# Side-chain substitutions in an antibody against the ATP synthase epsilon chain

The target was the ATP synthase epsilon chain from Spiroplasma.

Target sequence: MALKLKIITPDGIFFDGTVDSVNIKTTEGYITILEWHTPLIANIAISNMMYRINNQPHNLSIAGGLLITTLHDVRIITDKIDNTSGVKNQASISEKKDSTSQE

Starting antibody Fv, with the heavy chain (HC) and light chain (LC) each numbered sequentially: VH: EVQLVESGGGLVKPGGSLRLSCAASGFTFENHIMHWVRQTPEKRLEWVATIIGDPPFTYFPDSVKGRFTISRDNAKNSLYLQMNSLRAEDTAVYYCARLRFLLDEEIRYIMDVWGQGTTVTVSS VL: DIVMTQTPLSLSVTPGQPASISCKSSQRLDSDIYLNSLNWYLQKPGQSPQLLIYYVSKRYSGVPDRFSGSGSGTDFTLKISRVEAEDVGVYYCMQLQLLENTFGGGTKVEIK

Structure prediction before any mutation:
Amino acid sequence: MALKLKIITPDGIFFDGTVDSVNIKTTEGYITILEWHTPLIANIAISNMMYRINNQPHNLSIAGGLLITTLHDVRIITDKIDNTSGVKNQASISEKKDSTSQE
Amino acid sequence: EVQLVESGGGLVKPGGSLRLSCAASGFTFENHIMHWVRQTPEKRLEWVATIIGDPPFTYFPDSVKGRFTISRDNAKNSLYLQMNSLRAEDTAVYYCARLRFLLDEEIRYIMDVWGQGTTVTVSS
Amino acid sequence: DIVMTQTPLSLSVTPGQPASISCKSSQRLDSDIYLNSLNWYLQKPGQSPQLLIYYVSKRYSGVPDRFSGSGSGTDFTLKISRVEAEDVGVYYCMQLQLLENTFGGGTKVEIK
């Protein structure tokens, strides 16, 4: 199994590695991406996402962005992403999603 | 036929502001990443702005960050560059350009269509 | 920041003769970050830039086969096997990573 995941922010690469799967919310709903997934481009909703390595989940908070997939690659471009295990990380995402209009 | 047409260039004094427009036709504008690229009088090409997605994410080199903003109106197939606090070194021909994804077995992307350009001159 | 360095700055070529333009990047482009997204553009006099080569060596639609790109890592070359009058203009290499996009300084090609 060889699905590559790369998460890119303006500050650089947040994650670059091989994963089992990616679960992420697009503006049309949640999808799960495995190797051999049909290629697509989608807008990411402000939400939580998850990827698995050796069947272990890794949860992240994501402030929207662009999802690009091919059969073997997932690339995520986002302004802000943090681990959801920390309250401080979640607060940063929430502040960006604040009561002002969408950005 | 895919077309990009820039407008809004002109002569402006240092410290002034100018808003450029780019009208797109012949493709699904809302699905494309758009760039602004400028060409200086010395013929150097410089990337100046990128807009990705909806809601948009925007990116700029340090040379214009904080002074330029990029926006789009997908309903009007239009791209904009707002330029504030203009300096002499911002004098250039400004192009909009579209990026196209080639999504077969690999992620590949090209910047394949450029407009004709609009000239911005910043001079006293 | 990636710097793209082109040589020569200008090139004067007898019609029908080959031409070769070098582009060097300050970082390797053959990584999962940059994906070998090295492109070549031609700007003919009075025109906007037009795409010739993408992904190091792939010719864009409608580009004559006398144009070829090659290279790897940090060193890239555009070759014109037989220069024609319509090939005059300024050639630019460019690395295209969505959040960081950098052009070379340009190479002016003229017929002598």

All structures and binding effects here are computed predictions, not experimental measurements.

## Trial 1: HC position 56

The first substitution was P to E at HC position 56, in CDR-H2, where the proline had no consistent contact with the target. It yielded a binder predicted to grip far less firmly than the starting design, which remained the running best.

The variant could not be placed on the target with confidence, so contacts offered no explanation. Proline restricts the backbone, and this one may have held the loop in a shape that its neighbors needed.

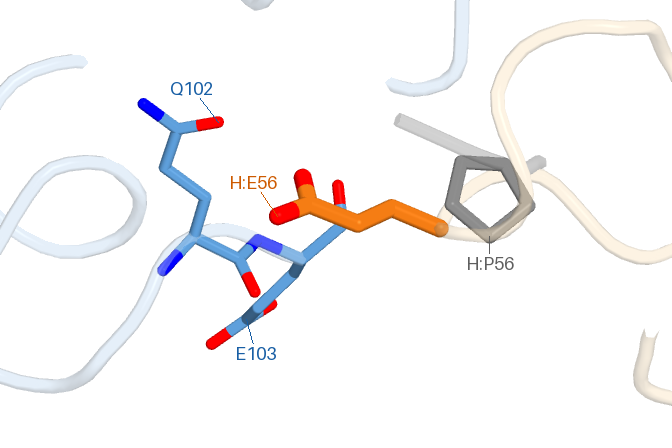
P to E at HC position 56, laid onto the earlier pose near target Q102 and E103, with the old side chain gray, the new one orange and target residues blue. These views use one predicted model apiece and draw its polar contacts as dashes; the text goes by what most predictions agree on, which may be fewer bonds.

## Trial 2: HC position 30 and LC positions 98 and 99

This trial combined E to S at HC position 30, L to I at LC position 98 and L to M at LC position 99. HC E30, in CDR-H1, had no lasting target contact. In CDR-L3, LC L98 rested against target I77, and LC L99 against target P10 and I77. Together, the substitutions were predicted to strengthen binding greatly, and all three were carried forward.

HC S30 formed a backbone hydrogen bond with target N43, LC I98 only grazed target I77, and LC M99 lay against target T9 and P10. The hydrogen bond or a better fit of CDR-L3 could have helped, but no single substitution could be credited.

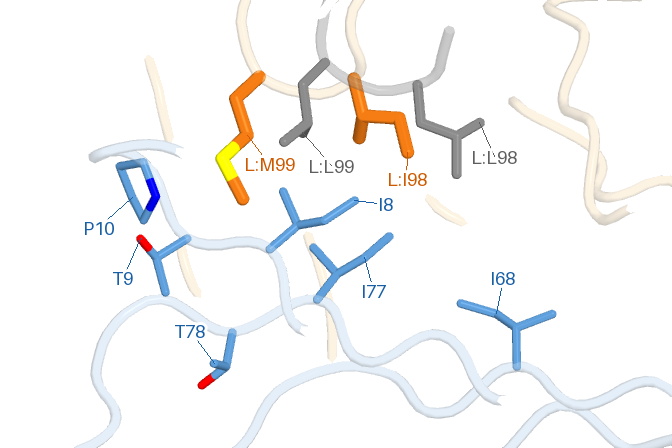
L to I at LC position 98 and L to M at LC position 99, with target I8, T9, P10 and I77.

## Trial 3: HC position 57

Next came F to Y at HC position 57, in CDR-H2. The phenylalanine lay across target A63, G64, G65, T78 and D79. The variant was expected to bind far less tightly than the running best and was set aside.

The tyrosine hydrogen-bonded to the backbone of target A63 and G64, but contact with target T78 disappeared, as did a hydrogen bond from HC Y59 to target D79. Glycines let a ring sit close to the backbone, and accommodating an extra hydroxyl may have disturbed that fit by more than the new bonds repaid.

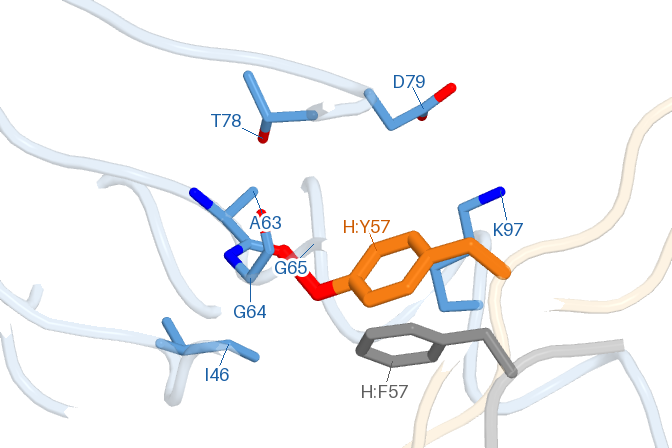
F to Y at HC position 57, with target A63, G64, G65, T78 and D79.

## Trial 4: HC positions 30, 52 and 57

Three HC substitutions came together: S to D at position 30, I to V at position 52 and F to W at position 57. The serine had a backbone hydrogen bond with target N43, the isoleucine touched target I77, and the phenylalanine covered the patch around target G64. The combination was modelled as strongly unfavorable for binding, and none of it was kept.

HC D30 and V52 preserved their predecessors' contacts. HC W57 still reached target T78 and D79 but left A63, G64 and G65, and HC Y59 again lost its hydrogen bond to target D79. An oversized ring was a plausible cause, although this trial did not isolate it.

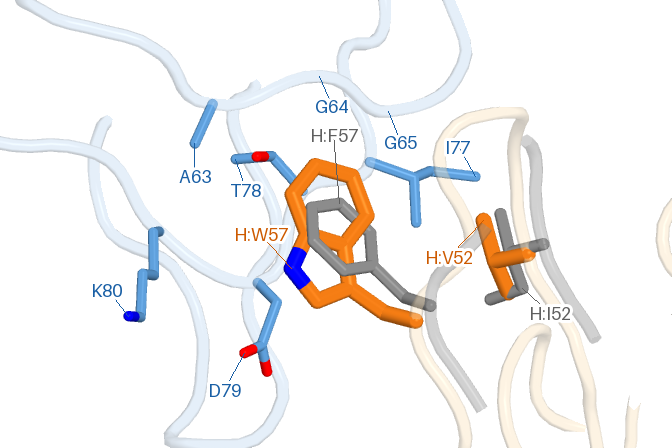
F to W at HC position 57 and I to V at HC position 52, with target A63, G64, G65, I77, T78 and D79.

## Trial 5: LC position 98

The substitution was I to K at LC position 98, where the isoleucine brushed target I77. Predicted target engagement fell far below that of the running best, so isoleucine stayed.

The lysine found no steady partner. Elsewhere, HC I52 gained contact with target L66 and LC Y34 with target I8, while LC M99 lost target T9 and LC D32 no longer sat near the like-charged target D16. These mixed shifts did not clearly explain the loss. A charge may have been costly beside a hydrophobic surface, with nothing to compensate for displaced water.

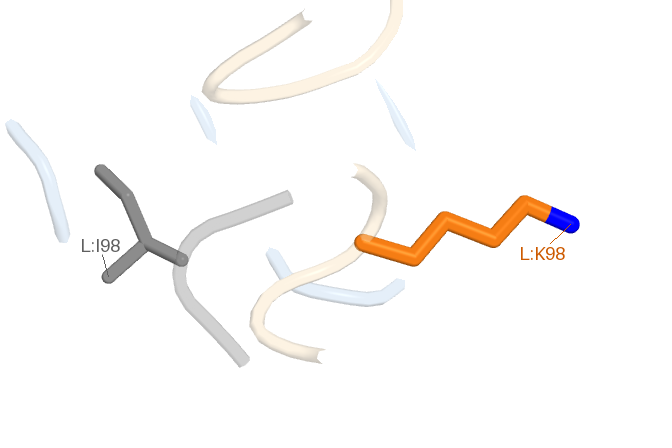
I to K at LC position 98, with the earlier binder laid onto the new pose.

## Trial 6: HC position 55

This trial made P to L at HC position 55, whose proline sat against target I46. The change was predicted to be highly detrimental to binding relative to the running best and was dropped.

No reliable bound arrangement emerged, leaving no contacts to compare. Since leucine is also nonpolar, the loss may have reflected proline's compact shape or its restraint on the CDR-H2 backbone.

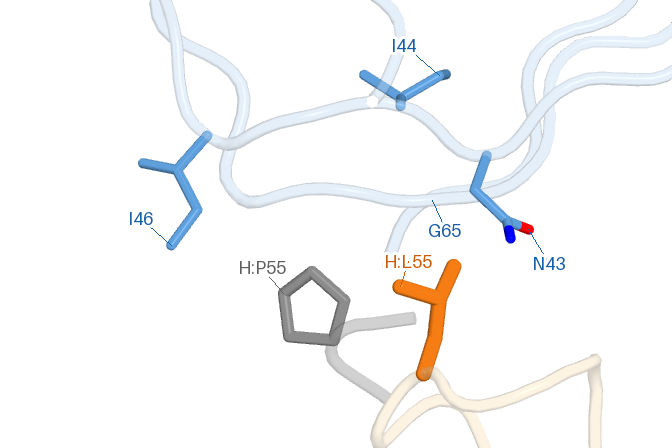
P to L at HC position 55, with target N43, I44, I46 and G65.

## Trial 7: LC position 31

In CDR-L1, S to N at LC position 31 replaced a serine with no regular target contact. The resulting binder was predicted to grip about as firmly as the running best, which stayed in place.

The asparagine did not engage the target either. Exchanging small polar residues probably mattered little where neither had a partner.

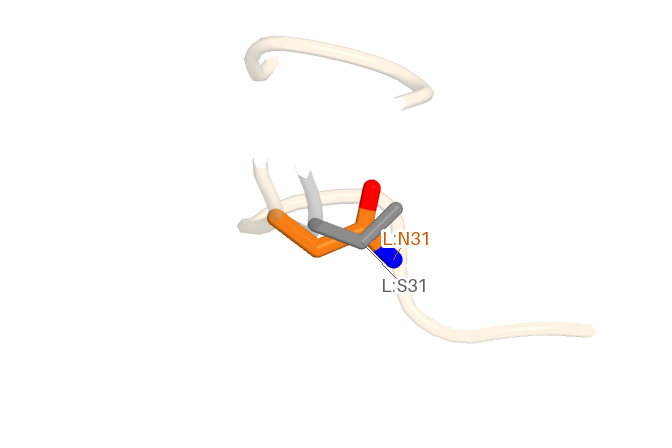
S to N at LC position 31, with no target residue near enough to be drawn.

## Trial 8: LC position 35

Also in CDR-L1 was L to E at LC position 35. The leucine made only glancing contact with target K6 and R75. The substitution was predicted to strengthen binding, and the variant became the running best.

The glutamate formed salt bridges with target K6 and R75, and LC D32 gained a backbone hydrogen bond to target K6. The likely reason was charge complementarity: a carboxylate could pair with basic side chains that had little to gain from leucine.

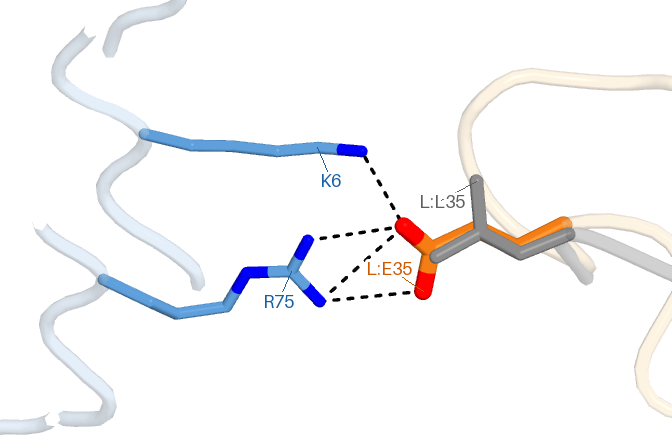
L to E at LC position 35, with target K6 and R75.

## Trial 9: HC positions 33 and 103 and LC position 33

This trial joined I to T at HC position 33, L to F at HC position 103 and I to L at LC position 33. HC I33 leaned on target L66, HC L103 in CDR-H3 met target P39, I41 and T70, and LC I33 skimmed target I13. The set was computed to be unfavorable for binding and was not retained.

HC T33 hardly reached target L66, while HC F103 exchanged target P39 for I68. LC L33 contacted target I13, E95 and K97, with a backbone hydrogen bond to E95. Other contacts appeared, including a hydrogen bond from HC Y109 to target R75, but HC D54 stopped packing against target N43 and HC F101 against target I77. Looser hydrophobic packing may have outweighed the gains, though the individual effects could not be separated.

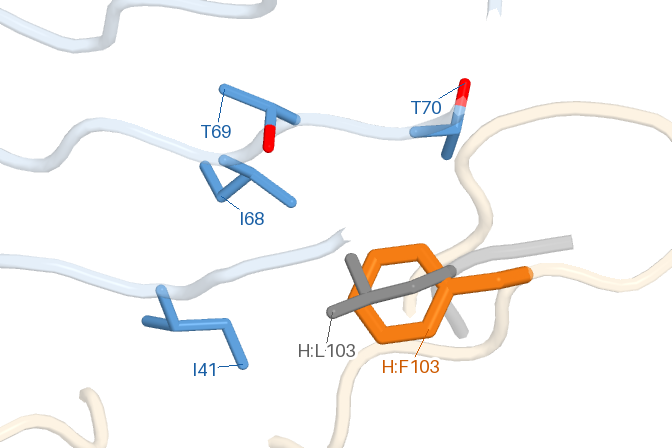
L to F at HC position 103, with target I41, I68, T69 and T70 and the earlier binder laid onto the new pose.

## Trial 10: HC position 30

Here S to D at HC position 30 was tested alone. The serine's link to target N43 was a backbone hydrogen bond. The variant was expected to bind about as well as the running best, and serine was kept.

Aspartate made the same bond, which plausibly depended little on which of these small side chains was present. This suggested that the loss in trial 4 involved HC position 52, position 57 or both.

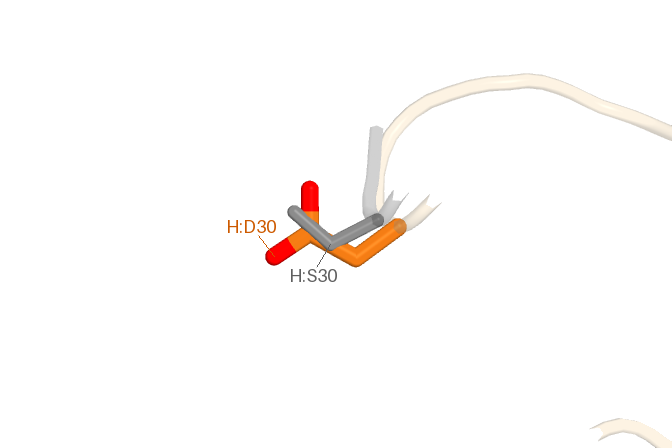
S to D at HC position 30, with no target residue close enough to appear.

## Trial 11: HC position 57

The substitution F to D at HC position 57 replaced the ring lying over target A63, G64, G65, T78 and D79. Modelled target engagement was sharply reduced relative to the running best, so phenylalanine remained.

The aspartate formed a salt bridge with target K80 and a hydrogen bond to the backbone of target D79, but it sat near that residue's negative charge and left the glycine patch. HC P55 also lost target I46, and LC D32 its bond to target K6. As with tyrosine, new polar bonds apparently could not replace the phenylalanine's fit.

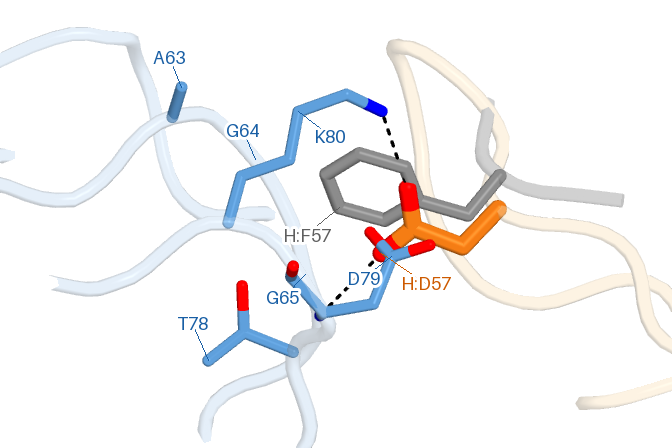
F to D at HC position 57, with target A63, G64, G65, D79 and K80.

## Trial 12: LC position 99

Next was M to F at LC position 99, where the methionine touched target T9 and P10. The change was predicted to benefit binding, and it joined the running best.

The phenylalanine kept those contacts and added target I8 and I77. HC N31 gained a hydrogen bond to the backbone of target I41, while LC D32 lost its backbone bond to target K6. The broad ring probably covered this hydrophobic patch more fully than the slender, flexible methionine.

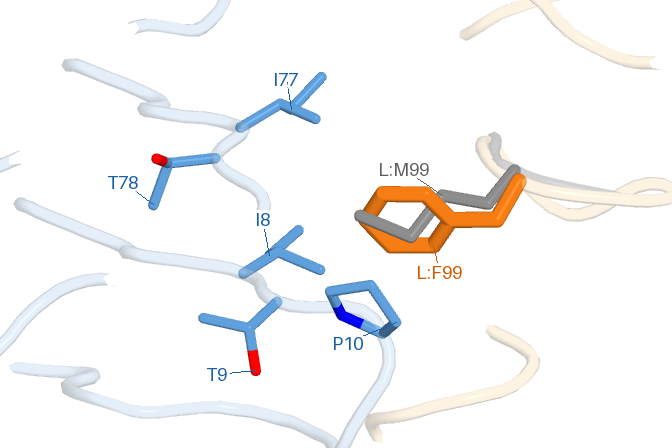
M to F at LC position 99, with target I8, T9, P10 and I77.

## Trial 13: LC position 33

This trial made I to F at LC position 33, where the isoleucine by now had no persistent target contact. It yielded a binder predicted to grip about as firmly as the running best, and isoleucine stayed.

The ring settled against target I8 and G12, and LC D32 regained its backbone hydrogen bond to target K6. The contacts did not explain why these additions brought no clear advantage.

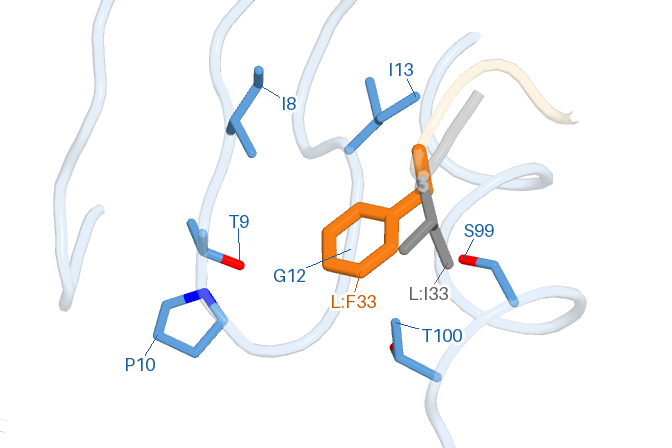
I to F at LC position 33, with target I8, G12 and I13 and the earlier binder laid onto the new pose.

## Trial 14: LC position 99

The substitution was F to W at LC position 99, whose ring contacted target I8, T9, P10 and I77. It was predicted to leave binding essentially unchanged, so the running best kept phenylalanine.

Tryptophan touched the same residues. The site seemed to have room for a larger aromatic group but little more to offer it.

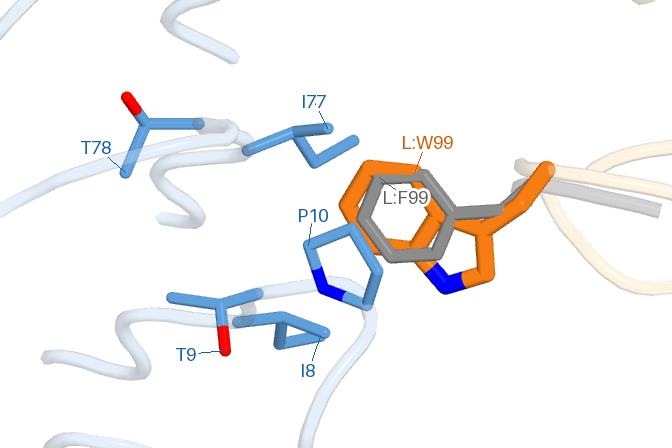
F to W at LC position 99, with target I8, T9, P10 and I77.

## Trial 15: HC positions 33, 106 and 107

This trial combined three HC substitutions: I to E at position 33, E to Y at position 106 and I to E at position 107. HC I33 rested on target L66. In CDR-H3, HC E106 just reached target D73, and HC I107 lay against target I68, T70, D73 and R75. The variant was expected to bind far less tightly than the running best and was not kept.

The antibody adopted a different pose. HC E33 touched target I41, and HC Y106 had no stable contact. HC E107 hydrogen-bonded to target T70, H72 and the backbone of L71, but sat near the like-charged target D73. Putting charges in place of packed isoleucines may have undermined the original pose, though no substitution was tested alone.

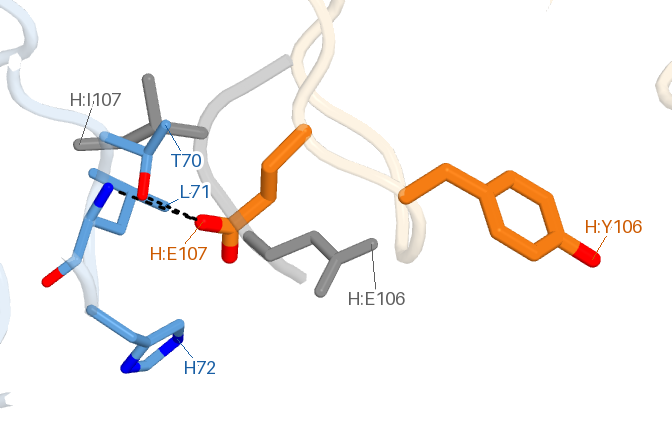
I to E at HC position 107 and E to Y at HC position 106, with target T70, L71 and H72 and the earlier binder laid onto the new pose.

## The best design in the series

The variant from trial 12 ranked highest and was predicted to bind far better than the start. It carried E to S at HC position 30, L to E at LC position 35, L to I at LC position 98 and L to F at LC position 99.

Final sequence: VH: EVQLVESGGGLVKPGGSLRLSCAASGFTFSNHIMHWVRQTPEKRLEWVATIIGDPPFTYFPDSVKGRFTISRDNAKNSLYLQMNSLRAEDTAVYYCARLRFLLDEEIRYIMDVWGQGTTVTVSS VL: DIVMTQTPLSLSVTPGQPASISCKSSQRLDSDIYENSLNWYLQKPGQSPQLLIYYVSKRYSGVPDRFSGSGSGTDFTLKISRVEAEDVGVYYCMQLQIFENTFGGGTKVEIK

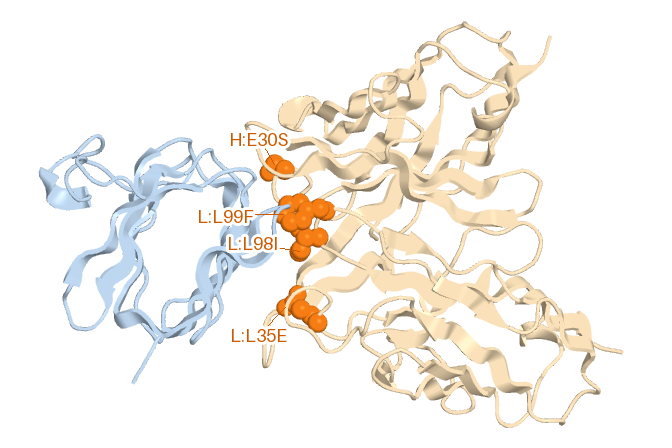
The whole final complex, with the target pale blue, the binder pale orange and side chains that differ from the start as orange spheres.

## What this target wants from a binder

The predictions favored nonpolar side chains over the target's hydrophobic strand residues I41, L66, I68 and I77. HC I33, I52, F101, L103 and I107 supplied that cover along with LC I98, although the HC residues' roles rested on modelled contacts and combined substitutions rather than single tests.

They also favored aromatic rings at two sites. At LC position 99, phenylalanine or tryptophan suited the patch formed by target I8, T9, P10 and I77. At HC position 57, over target A63, G64 and G65, phenylalanine was preferred to tyrosine and aspartate, and probably to tryptophan.

Among polar interactions, the clearest predicted gain came from glutamate at LC position 35, facing target K6 and R75. Hydrogen bonds from HC S30 and D54 to target N43, HC N31 to target I41, and HC Y59 to target D79 accompanied the packing, with either serine or aspartate acceptable at HC position 30.

The predictions argued against replacing HC P55 or P56, placing lysine at LC position 98 and, less directly, putting acids at HC positions 33 and 107. Across the series, extra hydrogen bonds did not improve predicted binding when they came at the expense of existing packing.